Scientist: The target is shikimate kinase from Candidatus Kaiserbacteria bacterium.

Target sequence: MANLTLIGMAGAGKSHVGRRLAERLGYEFLDIDTYLENQYGKELEKIVEELGDERFIDVEGKAIIEATNGRDAHVFSPGGSSVYEPEAMDHLGKISRIVYLRVPFETIQKRIGDSPERMGRIIGIKGQSFRELYDKRAVLYEKYAHHVVDIGEDAEATLKKIFGFLDMEEAAHA

Starting minibinder: QMSPRNRRLYEAFRSFYEMLREYGTPLDAEEIEEMRRKLERVEADPGDEAALEAMREYARYLASRR

The two are predicted to dock like this:
């Protein structure tokens, strides 16, 4: 059974959509941030603070490959900075269908802008505006995604879009 | 008469097209219109193997484009 990977900005709702998607499929849900927290015995923010951006990206990339290798019937949710690691993204593309959950900048800014904790988790924010980071990441998410799904207010509509892509793909290759 | 394999393709393609019309789409207007043309051709002659193959190739294109 094919795996699925959800990518997108922090605040896009990857965990919410991912858990519901896994439930509907009878799949397991794996949050890479949680995997890392278990490995280090500390919260993700502290891991990022301790390692710094460049080392965290390297550690995250290795964790993605390690945690997902050999798994099937899973929905994976890597962190928003995973797209900075080409080897991890290439691995995910080989073992899963990658879906980019796309949310407009203004919506993400509203969801994150009042949360210092969430802002502190954003890899690569130093030295640029949040808008600049968003725009650069959007290019990478679109590069790696097999499917792009715009997130609306209706979670059921989001799931239907994901299932629609998957069903058509399966039928076309059958 | 469609084979089971071709019926599966047609049903998935049709269902996806209708879903995109109802809920909106990341596909551009020309891609949506091309889906419509593929459907129209198959529906006019369900036994047209060339039309079904063209639909299959287009579905593969949509599924793999980035």
């Amino acid at each position: 059974m094919a795996n699925l990977t959800l990518i997108g900005m922090a605040g896009a709702g990857k965990s919410h959509v991912g858990r519901r998607l896994a439930e509907r499929l009878g799949y397991e849900f794996l949050d890479i941030d949680t995997y890392l927290e278990n490995q280090y015995g500390k919260e993700l923010e502290k891991i990022v603070e301790e390692l710094g951006d460049e080392r965290f990206i390297d550690v995250e990339g290795k964790a993605i490959i390690e945690a997902t290798n050999g798994r099937d019937a899973h929905v994976f949710s890597p962190g928003g900075s995973s797209v900075y690691e080409p080897e991890a993204m290439d691995h995910l593309g080989k073992i899963s269908r990658i879906v980019y959950l796309r949310v407009p900048f203004e919506t993400i800014q509203k969801r994150i802008g009042d949360s210092p904790e969430r802002m502190g988790r954003i890899i690569g924010i130093k030295g640029q505006s949040f808008r600049e980071l968003y725009d650069k990441r959007a290019v990478l998410y679109e590069k790696y995604a097999h499917h792009v799904v715009d997130i609306g207010e209706d979670a059921e509509a989001t799931l239907k879009k994901i299932f629609g892509f998957l069903d058509m793909e399966e039928a076309a290759h059958a | 008469q469609m084979s089971p394999r071709n019926r599966r393709l047609y049903e998935a393609f049709r269902s996806f097209y209708e879903m995109l019309r109802e809920y909106g789409t990341p596909l551009d207007a020309e891609e949506i219109e091309e889906m419509r043309r593929k459907l129209e051709r198959v529906e006019a002659d369900p036994g047209d193997e060339a039309a079904l193959e063209a639909m299959r190739e287009y579905a593969r294109y949509l599924a793999s484009r980035r």

All structures and outcomes here are computed, not measured.

What does the first trial, Phe16→Ile + Arg66→Gln in the binder, do?

Colleague: It scores below the starting design, which remains the incumbent, our best so far. Phe16, in helix 1, rests against the target's Gly164, Phe165 and Met168, while the binder's terminal Arg66 hydrogen-bonds to the backbone of target Tyr144. The variant has no reliable docked structure. Isoleucine may cover that nonpolar patch less well than a ring, but either swap could be responsible.

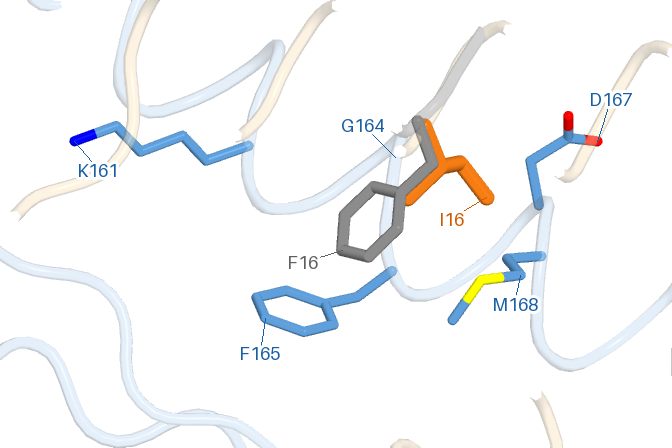
Phe16→Ile, with the old side chain gray, the new one orange, and target residues including Gly164, Phe165 and Met168 blue. The close-ups each come from a single predicted structure, whose polar contacts are dashed; the text counts only contacts that most of the models share.

Scientist: What about Leu9→Arg + Met19→Gln + Met35→Leu + Ala63→Gln?

Colleague: Predicted affinity decreases. In the incumbent, Leu9 touches target Ala172, Met19 lies along target Lys160 and Lys161, Met35 grazes target Met168, and Ala63's backbone hydrogen-bonds to target Arg97. Making two nonpolar helix 1 contacts polar may be costly, though the variant's placement is too uncertain to tell.

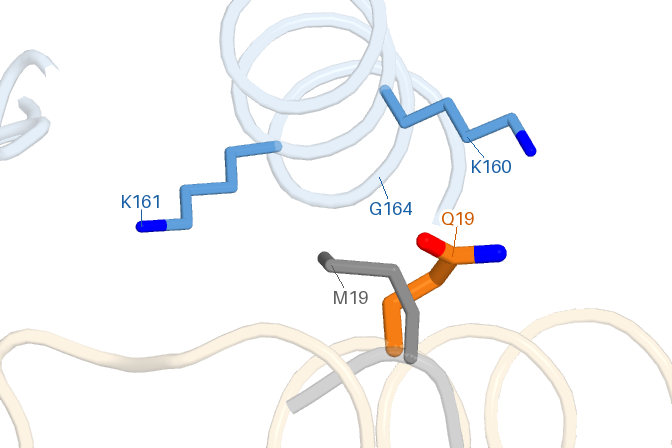
Met19→Gln beside target Lys160, Lys161 and Gly164.

Scientist: And Leu9→Lys alone?

Colleague: It is predicted to be deleterious. Leucine sits against target Ala172, near the end of the target's last helix, and no dependable binding mode emerges with lysine. Alanine's methyl group offers nothing to a charge, so I infer that a nonpolar partner suits it better.

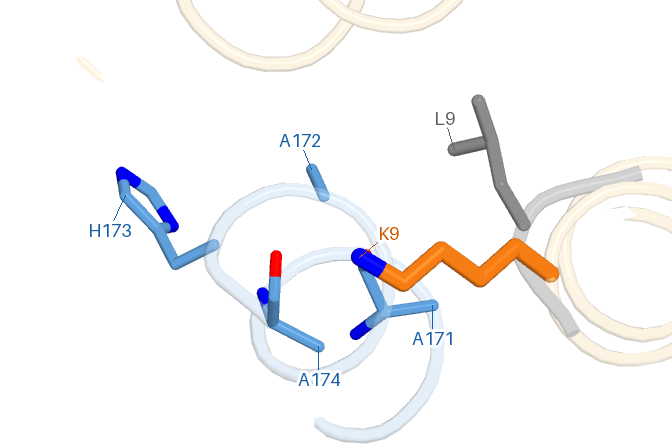
Leu9→Lys with target residues Ala171 through Ala174.

Scientist: How does Arg5→Leu + Met19→Ser fare?

Colleague: The modelled interaction gets weaker. Arg5, early in helix 1, hydrogen-bonds to the backbone of target Ala174, which a leucine side chain cannot do. Serine would offer little nonpolar surface to target Lys160 and Lys161. Both explanations are plausible, but the new contacts are uncertain.

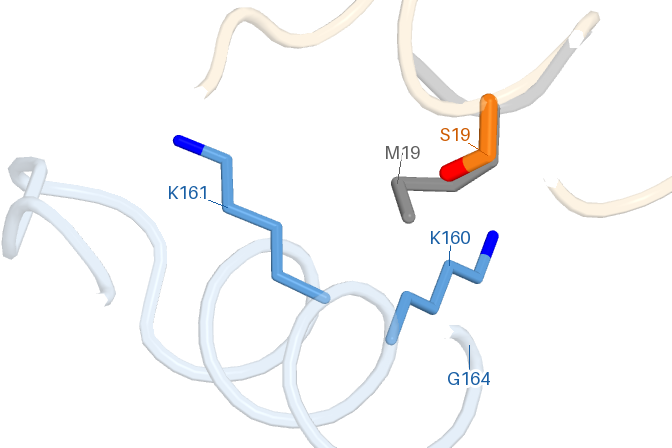
Met19→Ser near target Lys160 and Lys161.

Scientist: What happens with Ser15→Arg?

Colleague: It is predicted to be neutral, so serine stays. Ser15, in helix 1, has no consistent partner, whereas arginine forms a salt bridge with target Asp167. Elsewhere, the backbone hydrogen bond from binder Ala63 to target Arg97 disappears. The changes may cancel, or an exposed ion pair may simply add little, since water competes for both charges.

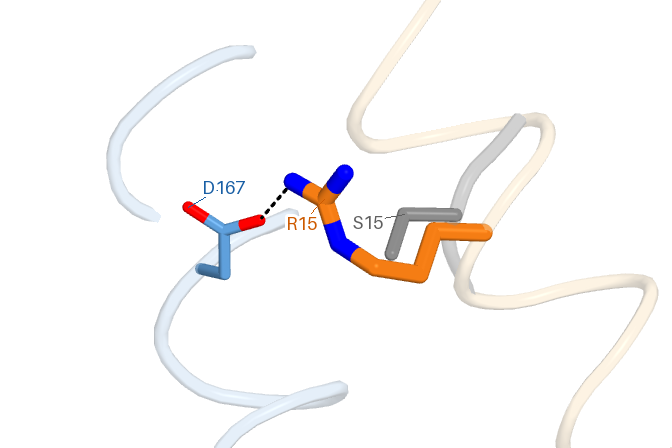
Ser15→Arg and target Asp167.

Scientist: Next is Phe16→Tyr + Leu27→Pro + Glu30→Ala + Arg65→Lys.

Colleague: This is predicted to be beneficial, and all four swaps enter the incumbent. Tyr16 keeps the ring against target Gly164, Phe165 and Met168. In helix 2, Pro27 meets target Asp150, where leucine had no regular contact, although binder Asp28 now also approaches that like charge. Binder position 30 stays out of contact, and 65 still only brushes target His146. Proline might steady the start of its helix, but no single swap can take the credit.

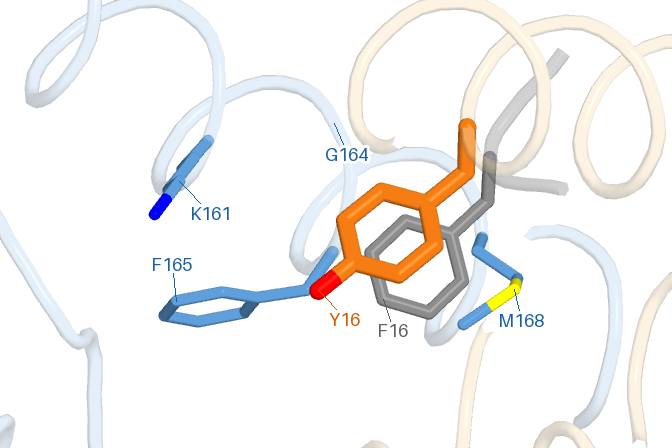
Phe16→Tyr with target Lys161, Gly164, Phe165 and Met168.

Scientist: On that background, what does Arg8→Glu + Thr25→Arg + Arg56→Ile + Ala63→Glu do?

Colleague: It scores far below the incumbent. Arg8 forms salt bridges with target Asp167 and Glu170, which would probably repel glutamate, as might target Glu169 beside binder Ala63. Isoleucine cannot reproduce Arg56's hydrogen bonds to the target backbone at Ala171 and Ala172, and Thr25, which touches target Asp150, changes too. Without a trustworthy model of the complex, these remain suspects.

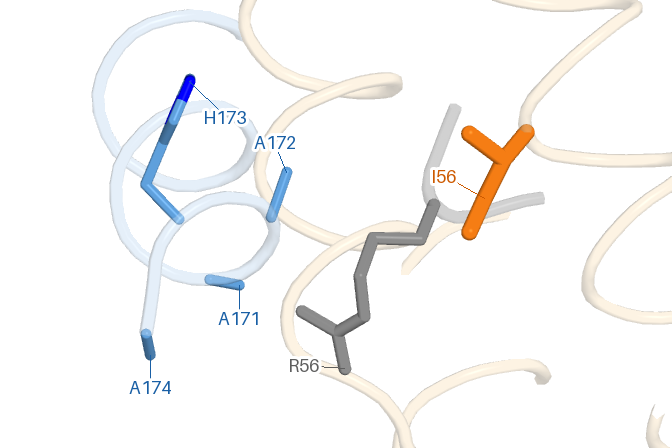
Arg56→Ile beside target Ala171, Ala172 and His173.

Scientist: And Tyr16→His + Pro27→Glu?

Colleague: The pair is predicted to destabilize the complex. Histidine would bring a smaller, more polar ring to target Phe165 and Met168, and glutamate would put a negative charge where proline meets target Asp150. Either could hurt, though the bound arrangement is unclear.

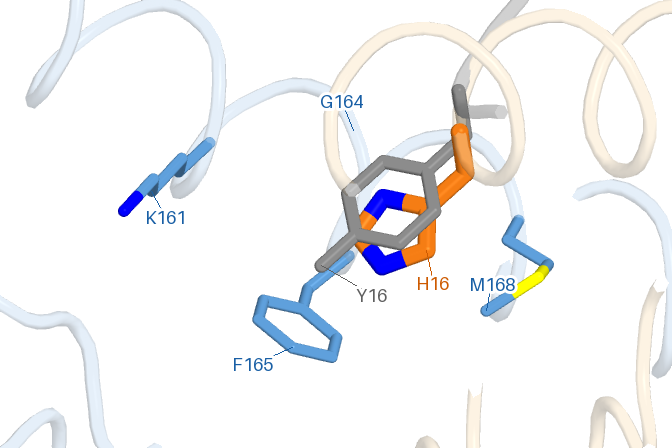
Tyr16→His near target Gly164, Phe165 and Met168.

Scientist: What about Arg5→Lys + Leu9→Pro + Phe13→Trp + Asp28→Asn?

Colleague: Predicted affinity decreases sharply, and the binder cannot be placed with confidence. Proline at 9 could disrupt helix 1, which presents Arg5, Leu9 and Phe13 to target Ala174, Ala172 and Met168, respectively. Tryptophan adds bulk, and asparagine lacks the charge for Asp28's salt bridge with target Lys161. Their effects cannot be separated.

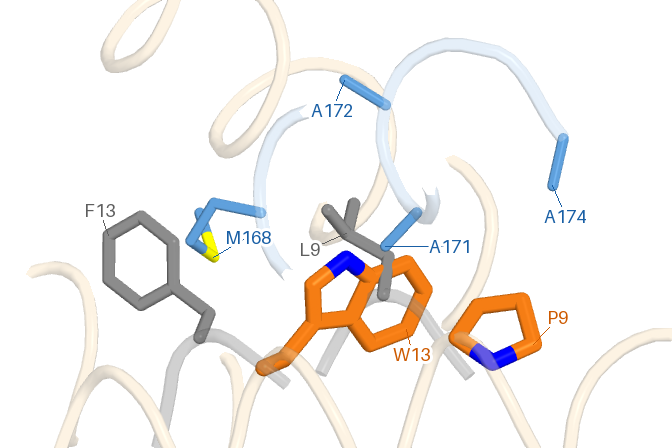
Leu9→Pro + Phe13→Trp with target Met168, Ala171 and Ala172.

Scientist: How does Tyr16→Ile + Met19→Asp compare?

Colleague: The modelled interaction gets much weaker, with no convincing docking. Aspartate might look suitable beside target Lys160 and Lys161, but lysine has a long hydrocarbon stem, and methionine may be using that surface. Losing the aromatic ring at binder position 16 could also account for the drop.

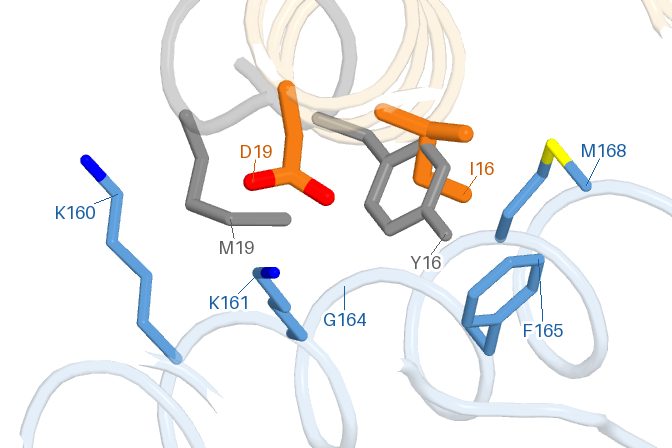
Tyr16→Ile + Met19→Asp with target Lys160, Lys161, Phe165 and Met168.

Scientist: And Tyr16→Trp + Met35→Phe?

Colleague: That is predicted to be strongly deleterious. Tyr16 lies against target Met168, which Met35 just reaches from helix 2. Enlarging both may crowd that patch or disturb the binder's own packing, but there is no reliable structure to confirm it.

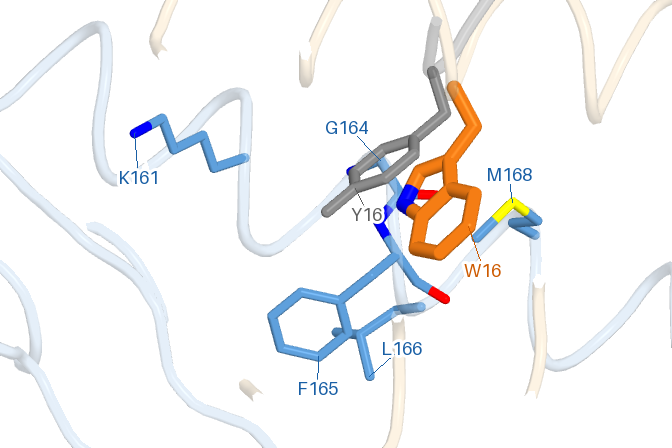
Tyr16→Trp beside target Gly164, Phe165 and Met168.

Scientist: What does Arg56→Phe + Arg60→Ile give?

Colleague: It scores below the incumbent, and the binder docks differently. Both helix 3 arginines hydrogen-bond to the target backbone around Ala172. After the swaps, Phe56 has no lasting contact and Ile60 only skims target Leu140. Backbone carbonyls at a helix end are free to accept hydrogen bonds, so these donors probably help hold the binder's orientation.

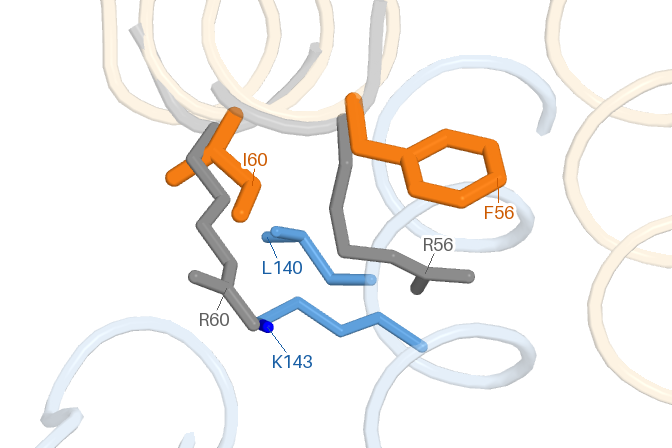
Arg56→Phe + Arg60→Ile with target Leu140 and Lys143.

Scientist: How about Met19→Phe + Ser64→Arg?

Colleague: This trial is predicted to destabilize the complex greatly, and the new contacts are unresolved. A rigid ring may fit poorly where methionine lies against target Lys160 and Lys161. However, Ser64 in the binder's tail is just within reach of target Arg97, so an arginine there could add repulsion.

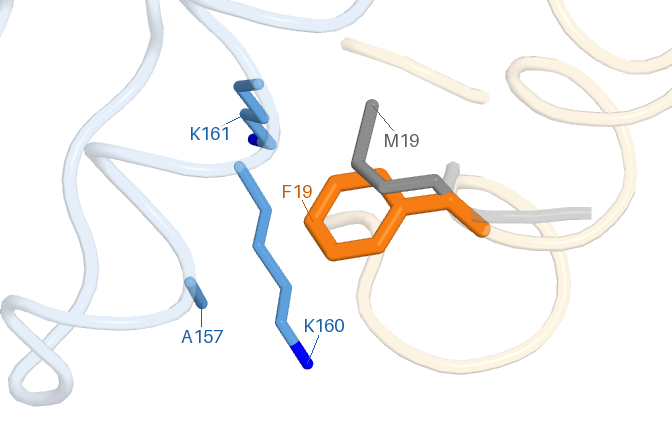
Met19→Phe near target Ala157, Lys160 and Lys161.

Scientist: And Met19→Val alone?

Colleague: Predicted affinity increases greatly, and Val19 joins the incumbent. Valine keeps the contacts with target Lys160 and Lys161, and binder Tyr16 now settles against that same Lys161. A compact nonpolar side chain may let the helices fit more closely. That agrees with glutamine, serine, aspartate and phenylalanine all appearing here in lower-scoring variants, although each comes with other swaps.

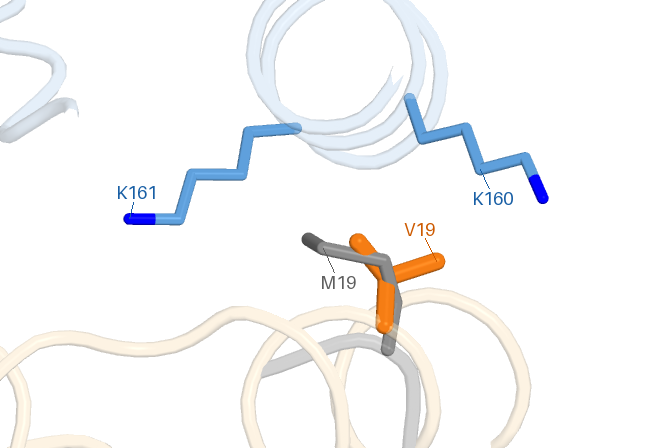
Met19→Val beside target Lys160 and Lys161.

Scientist: What happens with Arg8→Lys?

Colleague: The modelled interaction gets weaker. Lysine keeps the charge but loses the salt bridges to target Asp167 and Glu170, and only grazes target Ala171. Binder Phe13 loses its packing with target Met168, as do binder Tyr16 and Leu20 with target Lys161. New hydrogen bonds, from Tyr16 to target His147 and Thr25 to target Asp150, apparently don't compensate. Arginine's broad guanidinium group may span the acids in a way lysine cannot.

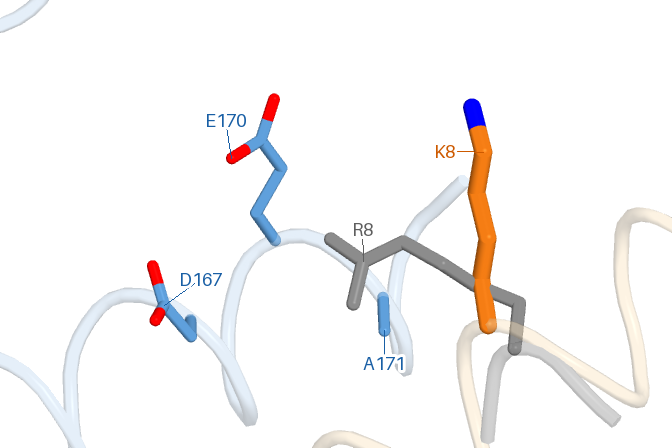
Arg8→Lys with target Asp167, Glu170 and Ala171.

Scientist: And Ala59→Leu?

Colleague: It scores far below the incumbent and yields no credible bound structure. Ala59, in helix 3, already touches target Met168 with just a methyl side chain, so the likely explanation is that leucine has no room.

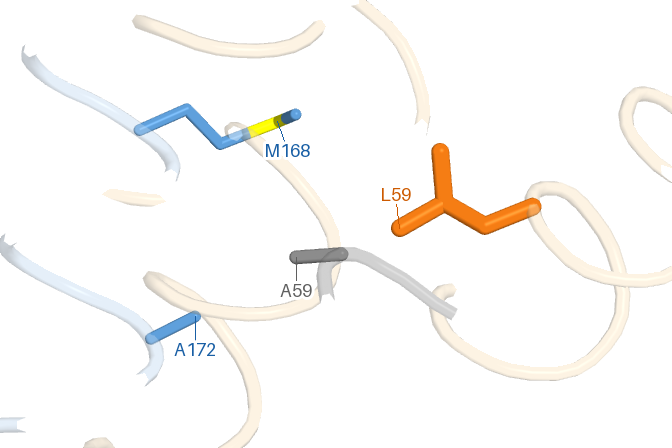
Ala59→Leu near target Met168 and Ala172.

Scientist: What about Tyr16→Phe + Met35→Asn?

Colleague: Predicted affinity decreases steeply, and the docking becomes uncertain. Phenylalanine removes the hydroxyl from the ring covering target Lys161, Gly164, Phe165 and Met168, yet the starting design docks with phenylalanine there. That casts suspicion on asparagine, a polar replacement for a methionine at the edge of target Met168, without clearing the other swap.

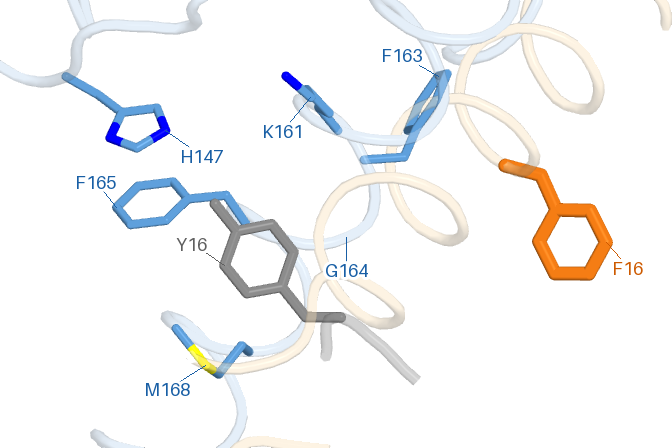
Tyr16→Phe with target His147, Lys161, Phe165 and Met168.

Scientist: How does Leu62→Ile + Ala63→Pro fare?

Colleague: It is predicted to stabilize the complex and becomes the incumbent. In the binder's tail, Leu62 touches target Met168, while Ala63 meets target Glu169 and makes a backbone hydrogen bond to target Arg97. Neither replacement keeps a consistent contact, so the contacts don't explain the gain.

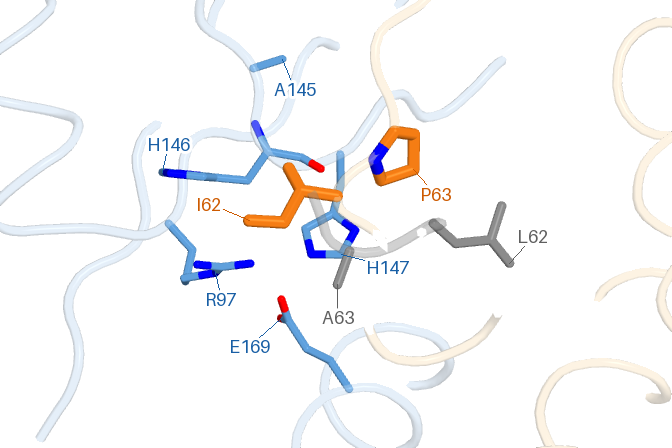
Leu62→Ile + Ala63→Pro with target Arg97, His147 and Glu169.

Scientist: And Thr25→Arg + Lys65→Asp?

Colleague: The pair is predicted to be strongly deleterious. Thr25, in a loop, only brushes target Asp150, Gly152 and Lys161, whereas arginine rests on Asp150 and hydrogen-bonds to the backbone of target Ile151. Asp65 loses lysine's faint contacts with target Arg102, Glu142 and Val148. These changes don't readily explain so large a drop, and an added hydrogen bond evidently guarantees nothing.

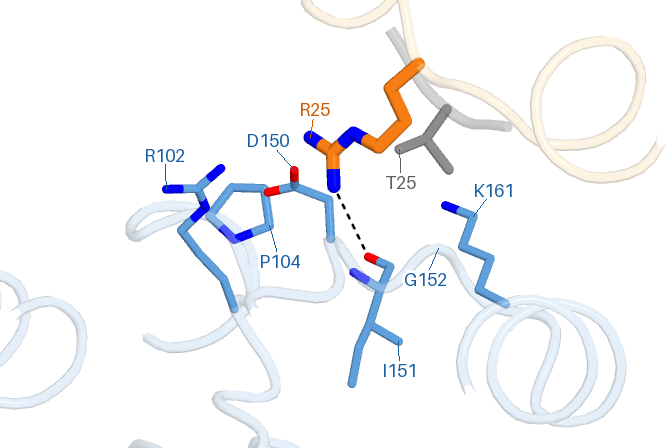
Thr25→Arg beside target Asp150, Ile151, Gly152 and Lys161.

Scientist: Which design is best overall?

Colleague: The one carrying Phe16→Tyr + Met19→Val + Leu27→Pro + Glu30→Ala + Leu62→Ile + Ala63→Pro + Arg65→Lys. It scores far above the start, with a confidently predicted interface.

Its sequence: QMSPRNRRLYEAFRSYYEVLREYGTPPDAAEIEEMRRKLERVEADPGDEAALEAMREYARYIPSKR

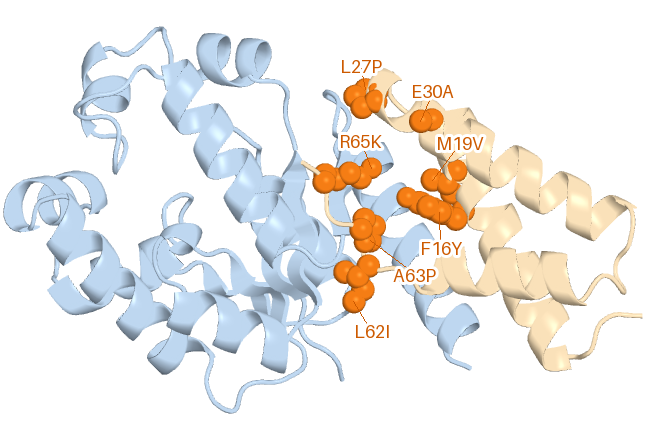
The whole final complex, with the target pale blue, the binder pale orange, and side chains that differ from the start as orange spheres.

Scientist: So what does this target want from a binder?

Colleague: The predictions favor close nonpolar packing along the target's last helix. On the binder, that means an aromatic ring at 16, tyrosine in the best design, over target Gly164 and Phe165, and a compact valine at 19 against target Lys160 and Lys161. Binder Leu20 and Tyr23 extend that surface, while Ala12, Phe13 and a small Ala59 surround target Met168.

Around this core, they favor binder Arg8 for target Asp167 and Glu170, and a nonpolar Leu9 for target Ala172. Binder arginines at 5, 56 and 60 donate hydrogen bonds to the target's terminal backbone, though none is tested alone. At the other end, binder Pro27 meets target Asp150, and binder Asp28 pairs with target Lys161.

The clearest things to avoid are lysine at binder position 8 or 9 and added bulk at 59. Combined swaps also argue, less firmly, against polar or bulky residues at 19, isoleucine, histidine or tryptophan at 16, nonpolar replacements for those arginines, and proline in the middle of helix 1.